The nanobody covered a patch of heme oxygenase from Alcaligenaceae made up of short helical stretches and their neighboring loops.

Target sequence: MENFLNPPDTLRSVLRAHVWPLHQQLDQSPTLQALTQPDLDAPTYARALSNFHIAYQHIEPGLIALEQSIEQPVLPAYQPRLPHIRKEYVMFNNSDSDLAEPGAALPPMPAFLCPLSAYLGGRYVLEGASQGTPYVIRALRNHHPAWPLHPEGYWQTLLTQVPAWRQLCHLLDTPQHDRPVTLSELKHGATWVFESFIASLTPSTRH

Starting nanobody: QVQLQESGGGLVQAGGSLRLSCAASGNIRRRSTMGWYRQAPGKEREFVAAINSRGITLYADSVKGRFTISRDNAKNTVYLQMNSLKPEDTAVYYCASALTDYWGQGTQVTVSS

All structures and outcomes were computed rather than measured, with each effect resting on how a predicted interface was rated. Numbering runs sequentially along each chain, without an antibody scheme. Substitutions were always in the nanobody, and each variant was compared with the baseline, the best design up to that point.

## Variant 1

Thr33Phe/Ile56Leu enlarged a CDR1 residue and reshaped one in CDR2. The starting design had no reliable pose, so neither original residue had assignable contacts. The pair underperformed in silico and was dropped. Its placement was also uncertain, leaving no structural explanation.

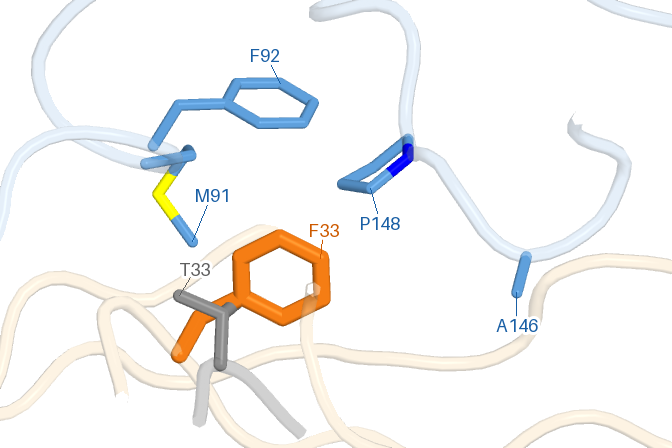
Thr33Phe near target Met91, Phe92, Ala146 and Pro148, with the old side chain gray, the new one orange and target residues blue. Dashes in these pictures mark polar contacts in a single prediction; only those that persist from model to model count as bonds in the text.

## Variant 2

Leu58Trp put a large aromatic group in CDR2, replacing a leucine with no established partners. The calculation disfavored it, and the starting design remained the baseline. No dependable pose emerged to show why.

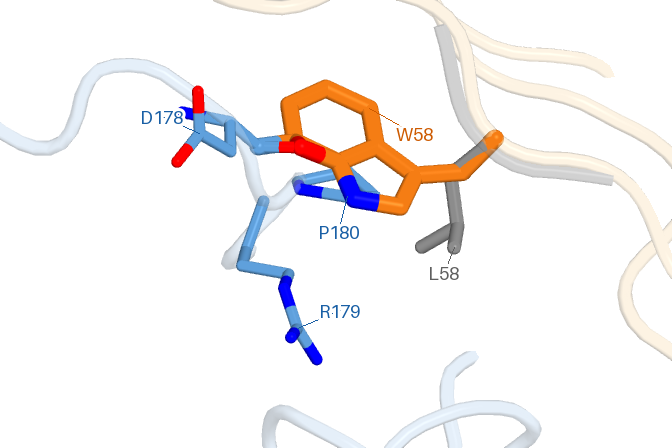
Leu58Trp near target Asp178, Arg179 and Pro180, with the old binder laid onto the new pose.

## Variant 3

Leu58Phe/Asp101Lys combined a smaller aromatic ring in CDR2 with a charge reversal in CDR3, where the old contacts were likewise unknown. It was predicted to be advantageous and became the baseline. In the now credible pose, Phe58 packed against the target's Val90, Met91 and His150, while Lys101 hydrogen-bonded to the backbone of target Pro38. A flat ring plausibly suited that largely nonpolar surface, and lysine can donate a hydrogen bond to a carbonyl, but their contributions were not separated.

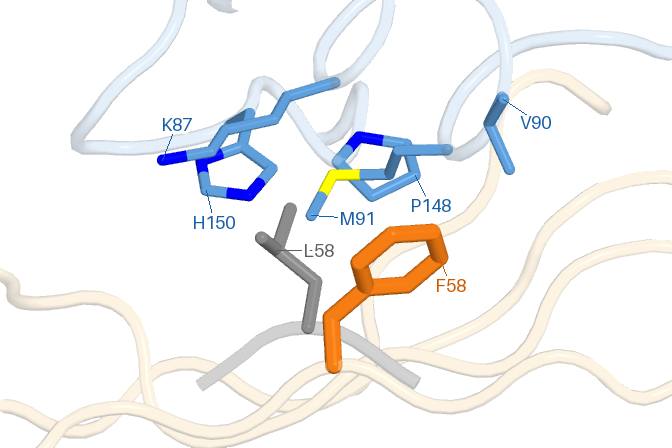
Leu58Phe with target Lys87, Val90, Met91, Pro148 and His150.

## Variant 4

Arg31Lys/Thr33Ser altered CDR1. Arg31 had only grazed target Asn94. Thr33 had hydrogen-bonded to the backbone of target Met91, packed against Met91 and Pro148, and bonded to Asn94 through its own backbone.

The pair was predicted to be harmful and was discarded. Lys31 still grazed Asn94, but Ser33 kept only the Met91 hydrogen bond, and the nanobody's framework Phe47 also lost its packing on Met91. Thinner coverage of that methionine may have been the cost.

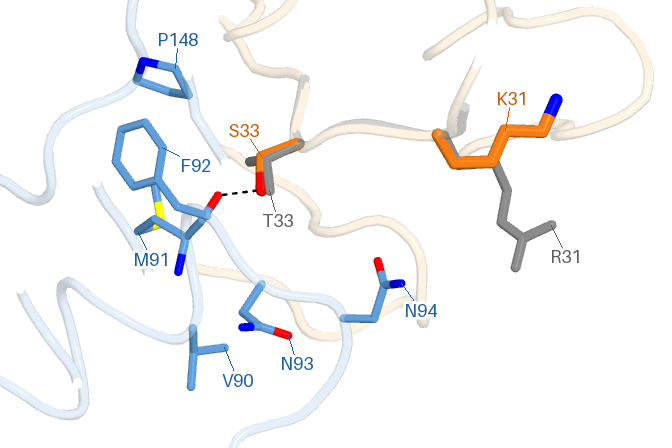
Thr33Ser and Arg31Lys near target Met91, Asn94 and Pro148.

## Variant 5

Phe58Leu/Ala98Lys removed the ring lying against target Val90, Met91 and His150, and replaced a CDR3 alanine that touched target Phe92 and Trp147. This was predicted to be severely damaging, so the baseline stood. The pose became unreliable. Losing the ring or pushing a charge against aromatic residues could each have been responsible.

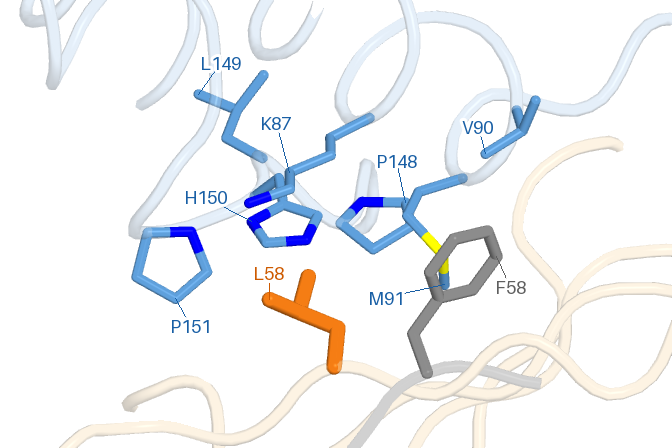
Phe58Leu beside target Val90, Met91, His150 and Pro151.

## Variant 6

Thr33Ser was made alone, trimming a methyl group from the residue that contacted target Met91, Asn94 and Pro148. It underperformed in silico and was not retained. Serine preserved the hydrogen bond and packing with Met91 but lost the other partners, suggesting that the methyl helped fill the interface in this pose.

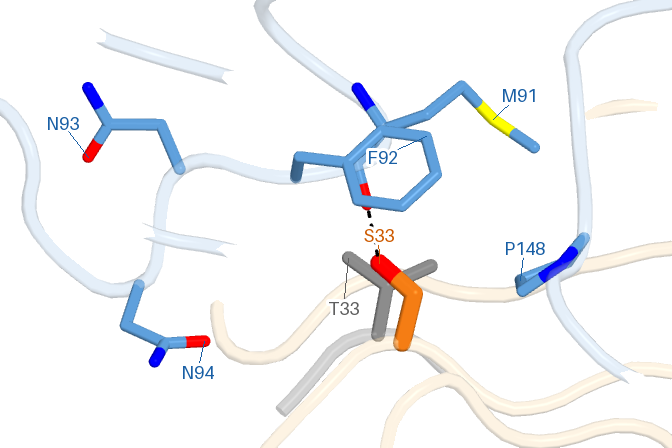
Thr33Ser with target Met91, Phe92, Asn94 and Pro148.

## Variant 7

Thr33Ser/Ala98Ile/Leu99Gln joined the same trimming to changes in CDR3. Thr33 had contacted target Met91, Asn94 and Pro148, Ala98 had rested on target Phe92 and Trp147, and Leu99 had no consistent partner. The combination outperformed the baseline in silico and replaced it.

The pose shifted. Ile98 packed against the target's Met91, Phe92, Trp147 and Pro148, and its backbone hydrogen-bonded to Trp147. Gln99 lay against target Ala42 and bonded to the Met91 backbone, while Ser33 kept its hold on Met91. In the framework, Tyr37 moved its hydrogen bond from the backbone of target Leu149 to that of Ala146, where it also packed, and Phe47 exchanged target Met91 and Pro151 for Pro148.

Because Thr33Ser alone had been disfavored, the gain probably involved the CDR3 pair, with isoleucine filling a hydrophobic space and glutamine satisfying a backbone group.

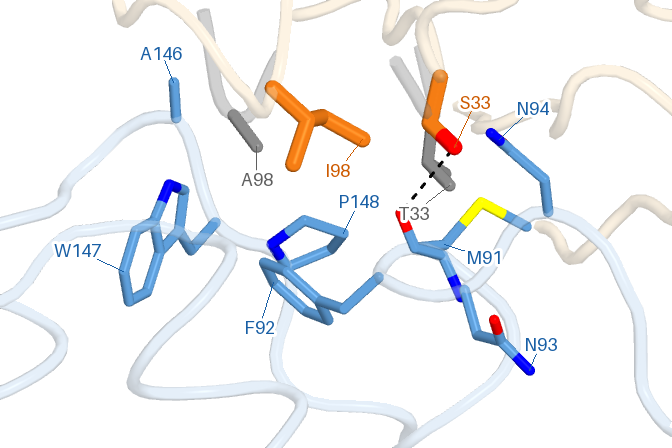
Ala98Ile and Thr33Ser among target Met91, Phe92, Trp147 and Pro148.

## Variant 8

Ser33Met/Asn52Leu/Ile98Phe changed residues that all packed on target Met91. Ser33 and Asn52 had also hydrogen-bonded to the target backbone at Met91 and Val90, respectively, and Ile98 had reached target Phe92, Trp147 and Pro148. The calculation strongly disfavored the set, which was dropped. No trustworthy pose remained, perhaps because the new side chains gave up those hydrogen bonds and crowded the methionine.

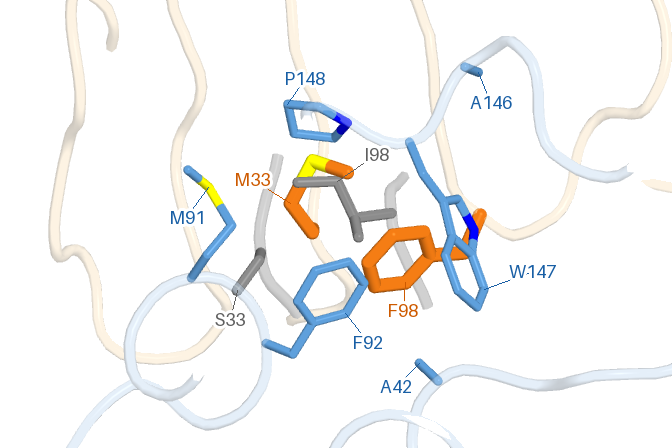
Ile98Phe and Ser33Met near target Met91, Phe92, Trp147 and Pro148.

## Variant 9

Ile51Leu/Arg54Ser/Ile56Lys reworked CDR2. Ile51 had brushed target Met91, Arg54 had packed on target Ser95, and Ile56 on target Val90. The variant underperformed badly in silico and was set aside. Its placement was uncertain. Lysine seemed a poor partner for valine, although the other substitutions may have contributed.

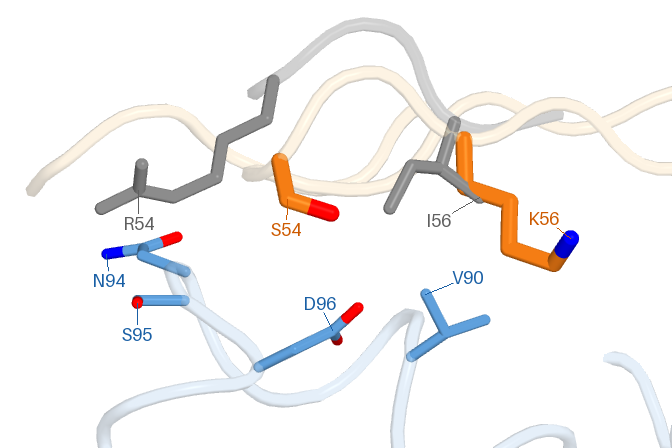
Ile56Lys and Arg54Ser near target Val90 and Ser95, with the variant laid onto the earlier pose.

## Variant 10

Asn52Lys/Tyr59His/Ser97Asn replaced the asparagine that bonded to the backbone of target Val90 and packed on Met91. Tyr59 and Ser97 had only skimmed target Pro151 and Ala146, respectively. The set was predicted to be very harmful, and the baseline held. The model could not place it with confidence. Swapping a compact amide for a long, charged side chain was a plausible cause, though it was not isolated.

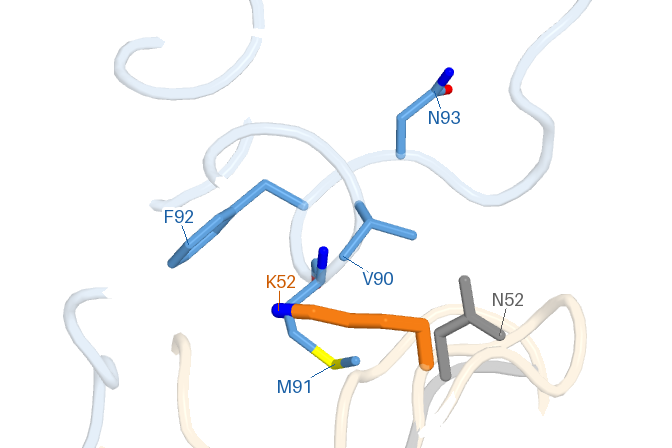
Asn52Lys near target Val90 and Met91, with the variant laid onto the earlier pose.

## Variant 11

Ile56Ala shortened the CDR2 side chain resting on target Val90. This single substitution was predicted to be highly damaging and was rejected. The pose lost its definition, suggesting that hydrophobic bulk against the valine mattered despite the modest size of the contact.

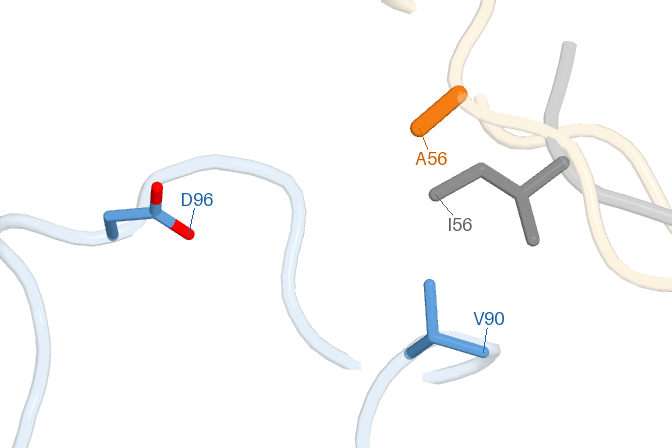
Ile56Ala with target Val90 and Asp96.

## Variant 12

Ala96Asp introduced an acid at the base of CDR3, where alanine had made only glancing contact with target Ala146. It was strongly disfavored by the calculation and went no further. No reliable pose survived. So faint a contact explained little, but a charge in a confined position might have disturbed the loop or the interface.

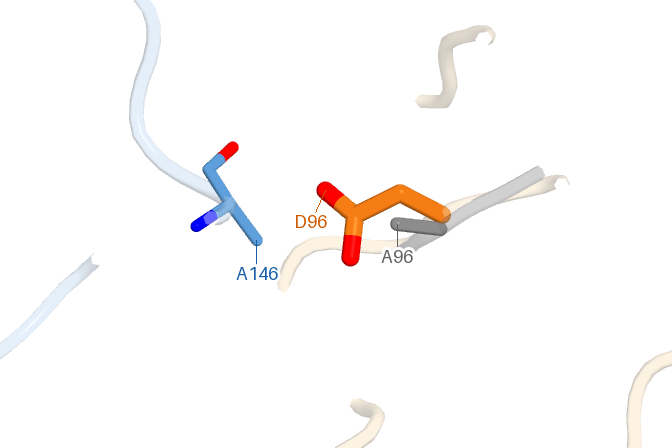
Ala96Asp near target Ala146, with the variant laid onto the earlier pose.

## Variant 13

Ala50Leu/Ile51Arg/Phe58Leu changed CDR2 again. Ala50 had packed on target Met91, Ile51 had brushed it, and Phe58 had spanned target Met91, Pro148, His150 and Pro151. The variant fell far short of the baseline in silico and was discarded. As in variant 5, removing the ring coincided with an unresolved pose, though crowding at position 50 or the new charge at 51 could also have hurt.

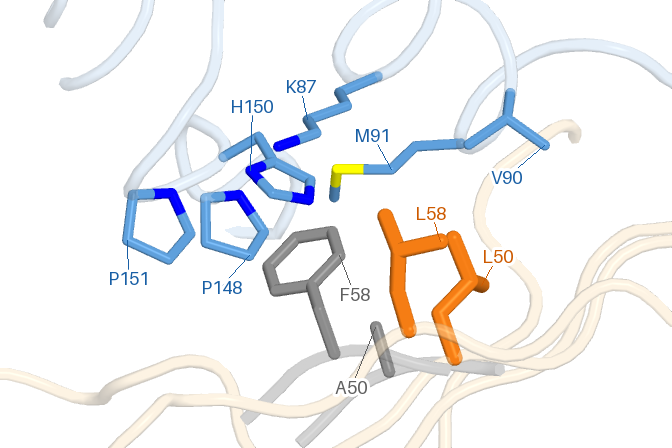
Phe58Leu and Ala50Leu around target Met91, Pro148, His150 and Pro151.

## Variant 14

Ser32Asp added a negative charge in CDR1, replacing a serine with no persistent target contact. It was predicted to be highly advantageous and became the baseline. Asp32 had no lasting partner either, but the nanobody's Lys101 gained a hydrogen bond to the backbone of target Leu40. The contacts did not account for so large a gain, and an indirect effect on loop shape or electrostatics remained conjecture.

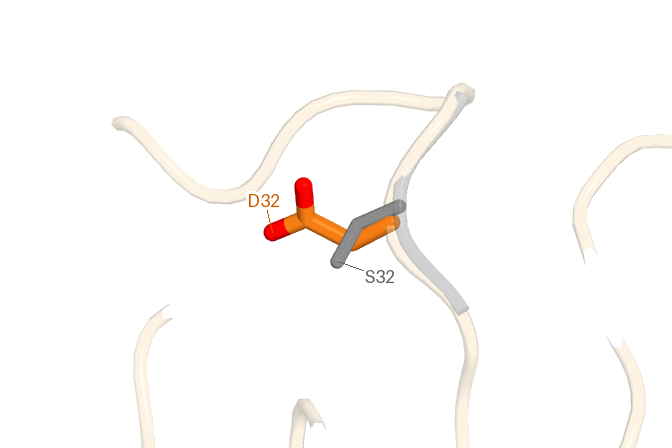
Ser32Asp, with no target residue close enough to be drawn.

## Variant 15

Ile56Arg/Ser97Lys/Gln99Ala touched CDR2 and CDR3. Ile56 had packed on target Val90, and Ser97 had skimmed target Ala146. Gln99 had rested on target Ala42 and hydrogen-bonded to Asn94 and the Met91 backbone. The set was predicted to be severely harmful and was dropped. Its pose was indeterminate. Losing Ile56 fitted the earlier results, but the added lysine and missing glutamine were also suspects.

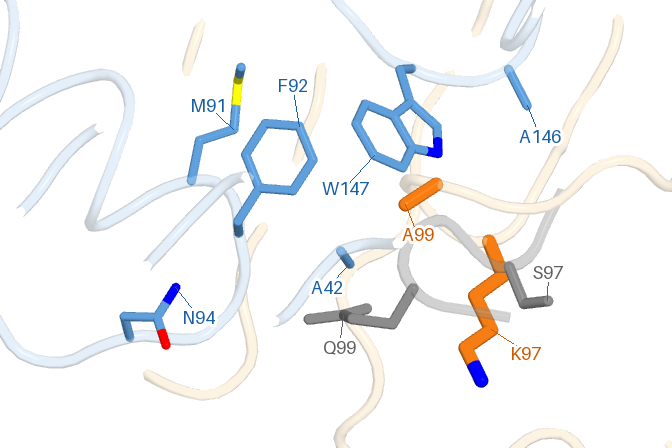
Gln99Ala and Ser97Lys near target Ala42, Met91, Asn94 and Ala146.

## Variant 16

Lys101Gln neutralized a CDR3 residue that had hydrogen-bonded to target His144 and the Leu40 backbone and packed against His144 and Trp147. It was predicted to be tolerated, with essentially no change, and the baseline kept lysine. Gln101 retained the His144 and Trp147 contacts and traded Leu40 for packing and a backbone hydrogen bond at target Ala146. Meanwhile, the nanobody's Ile98 lost its packing on target Met91. Reach and hydrogen bonding apparently mattered more here than positive charge.

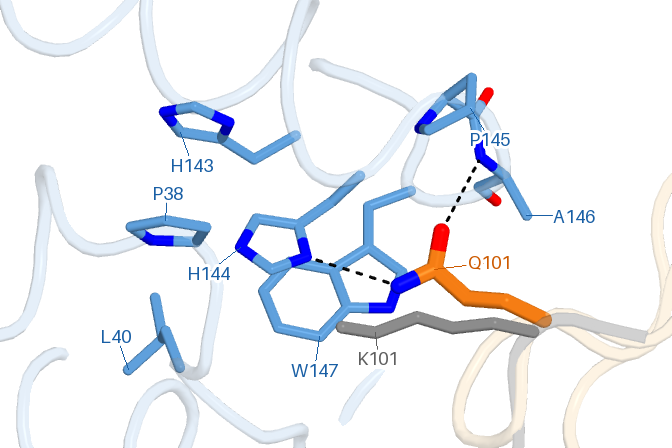
Lys101Gln with target Leu40, His144, Ala146 and Trp147.

## Variant 17

Asn52Met/Phe58Ser/Ile98Tyr replaced further neighbors of target Met91. Asn52 had also bonded to the target's Val90 backbone, Phe58 had covered Val90, Pro148, His150 and Pro151, and Ile98 had contacted Phe92, Trp147 and Pro148. The calculation heavily disfavored the set, and it was not kept. No convincing pose formed, possibly through some mix of lost hydrogen bonding, lost packing and crowding by tyrosine.

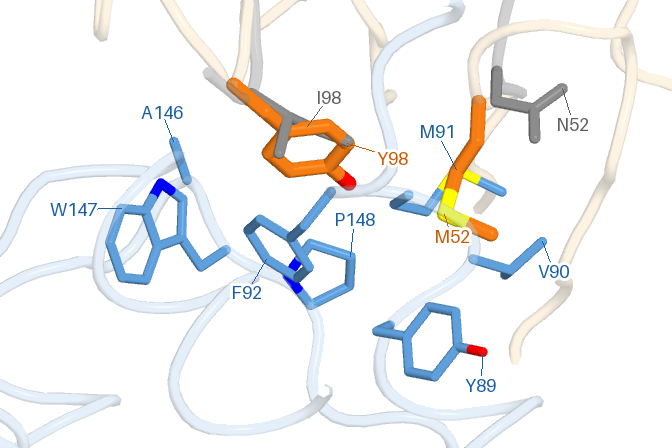
Ile98Tyr and Asn52Met near target Val90, Met91, Phe92 and Trp147, with the variant laid onto the earlier pose.

## The resulting design

Variant 14 was the best overall, carrying Ser32Asp/Thr33Ser/Leu58Phe/Ala98Ile/Leu99Gln/Asp101Lys. It far outperformed the start in silico and had a confidently predicted interface.

Final nanobody: QVQLQESGGGLVQAGGSLRLSCAASGNIRRRDSMGWYRQAPGKEREFVAAINSRGITFYADSVKGRFTISRDNAKNTVYLQMNSLKPEDTAVYYCASIQTKYWGQGTQVTVSS

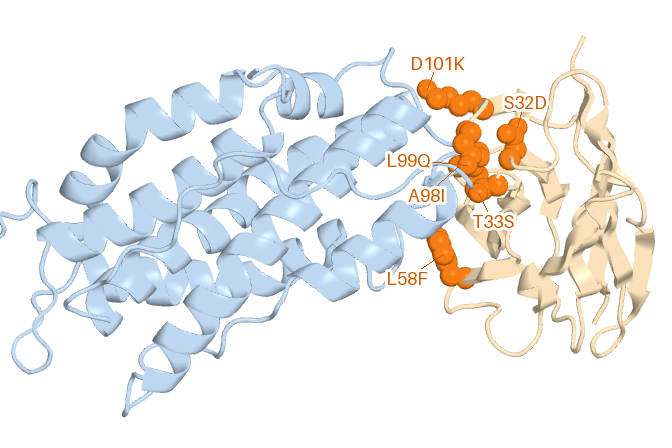
The final complex, with the target pale blue, the binder pale orange and side chains that differ from the start as orange spheres.

## What the predictions favored

The predictions favored enclosing the target's Met91 and covering the nonpolar surface around Val90, Phe92 and Pro148. On the nanobody, that meant a phenyl ring at 58, branched hydrophobic side chains at 56 and 98, and a small Ala50. Framework Tyr37, Phe47 and Trp103 added contacts along the target's Pro145 to Pro148 loop.

The preferred polar residues met the target's backbone: Ser33 and Gln99 at Met91, Asn52 at Val90, and a long hydrogen bond donor at 101, either lysine or glutamine, beside target His144. Asp32 was strongly favored without a steady contact, whereas Ser33 succeeded only alongside Ile98 and Gln99.

The clearest changes to avoid were shrinking Ile56 and placing an acid at 96. Replacing Asn52 or Phe58, putting a positive charge at 56, and putting an aromatic ring or lysine at 98 also accompanied large predicted losses, though only in combination with other substitutions.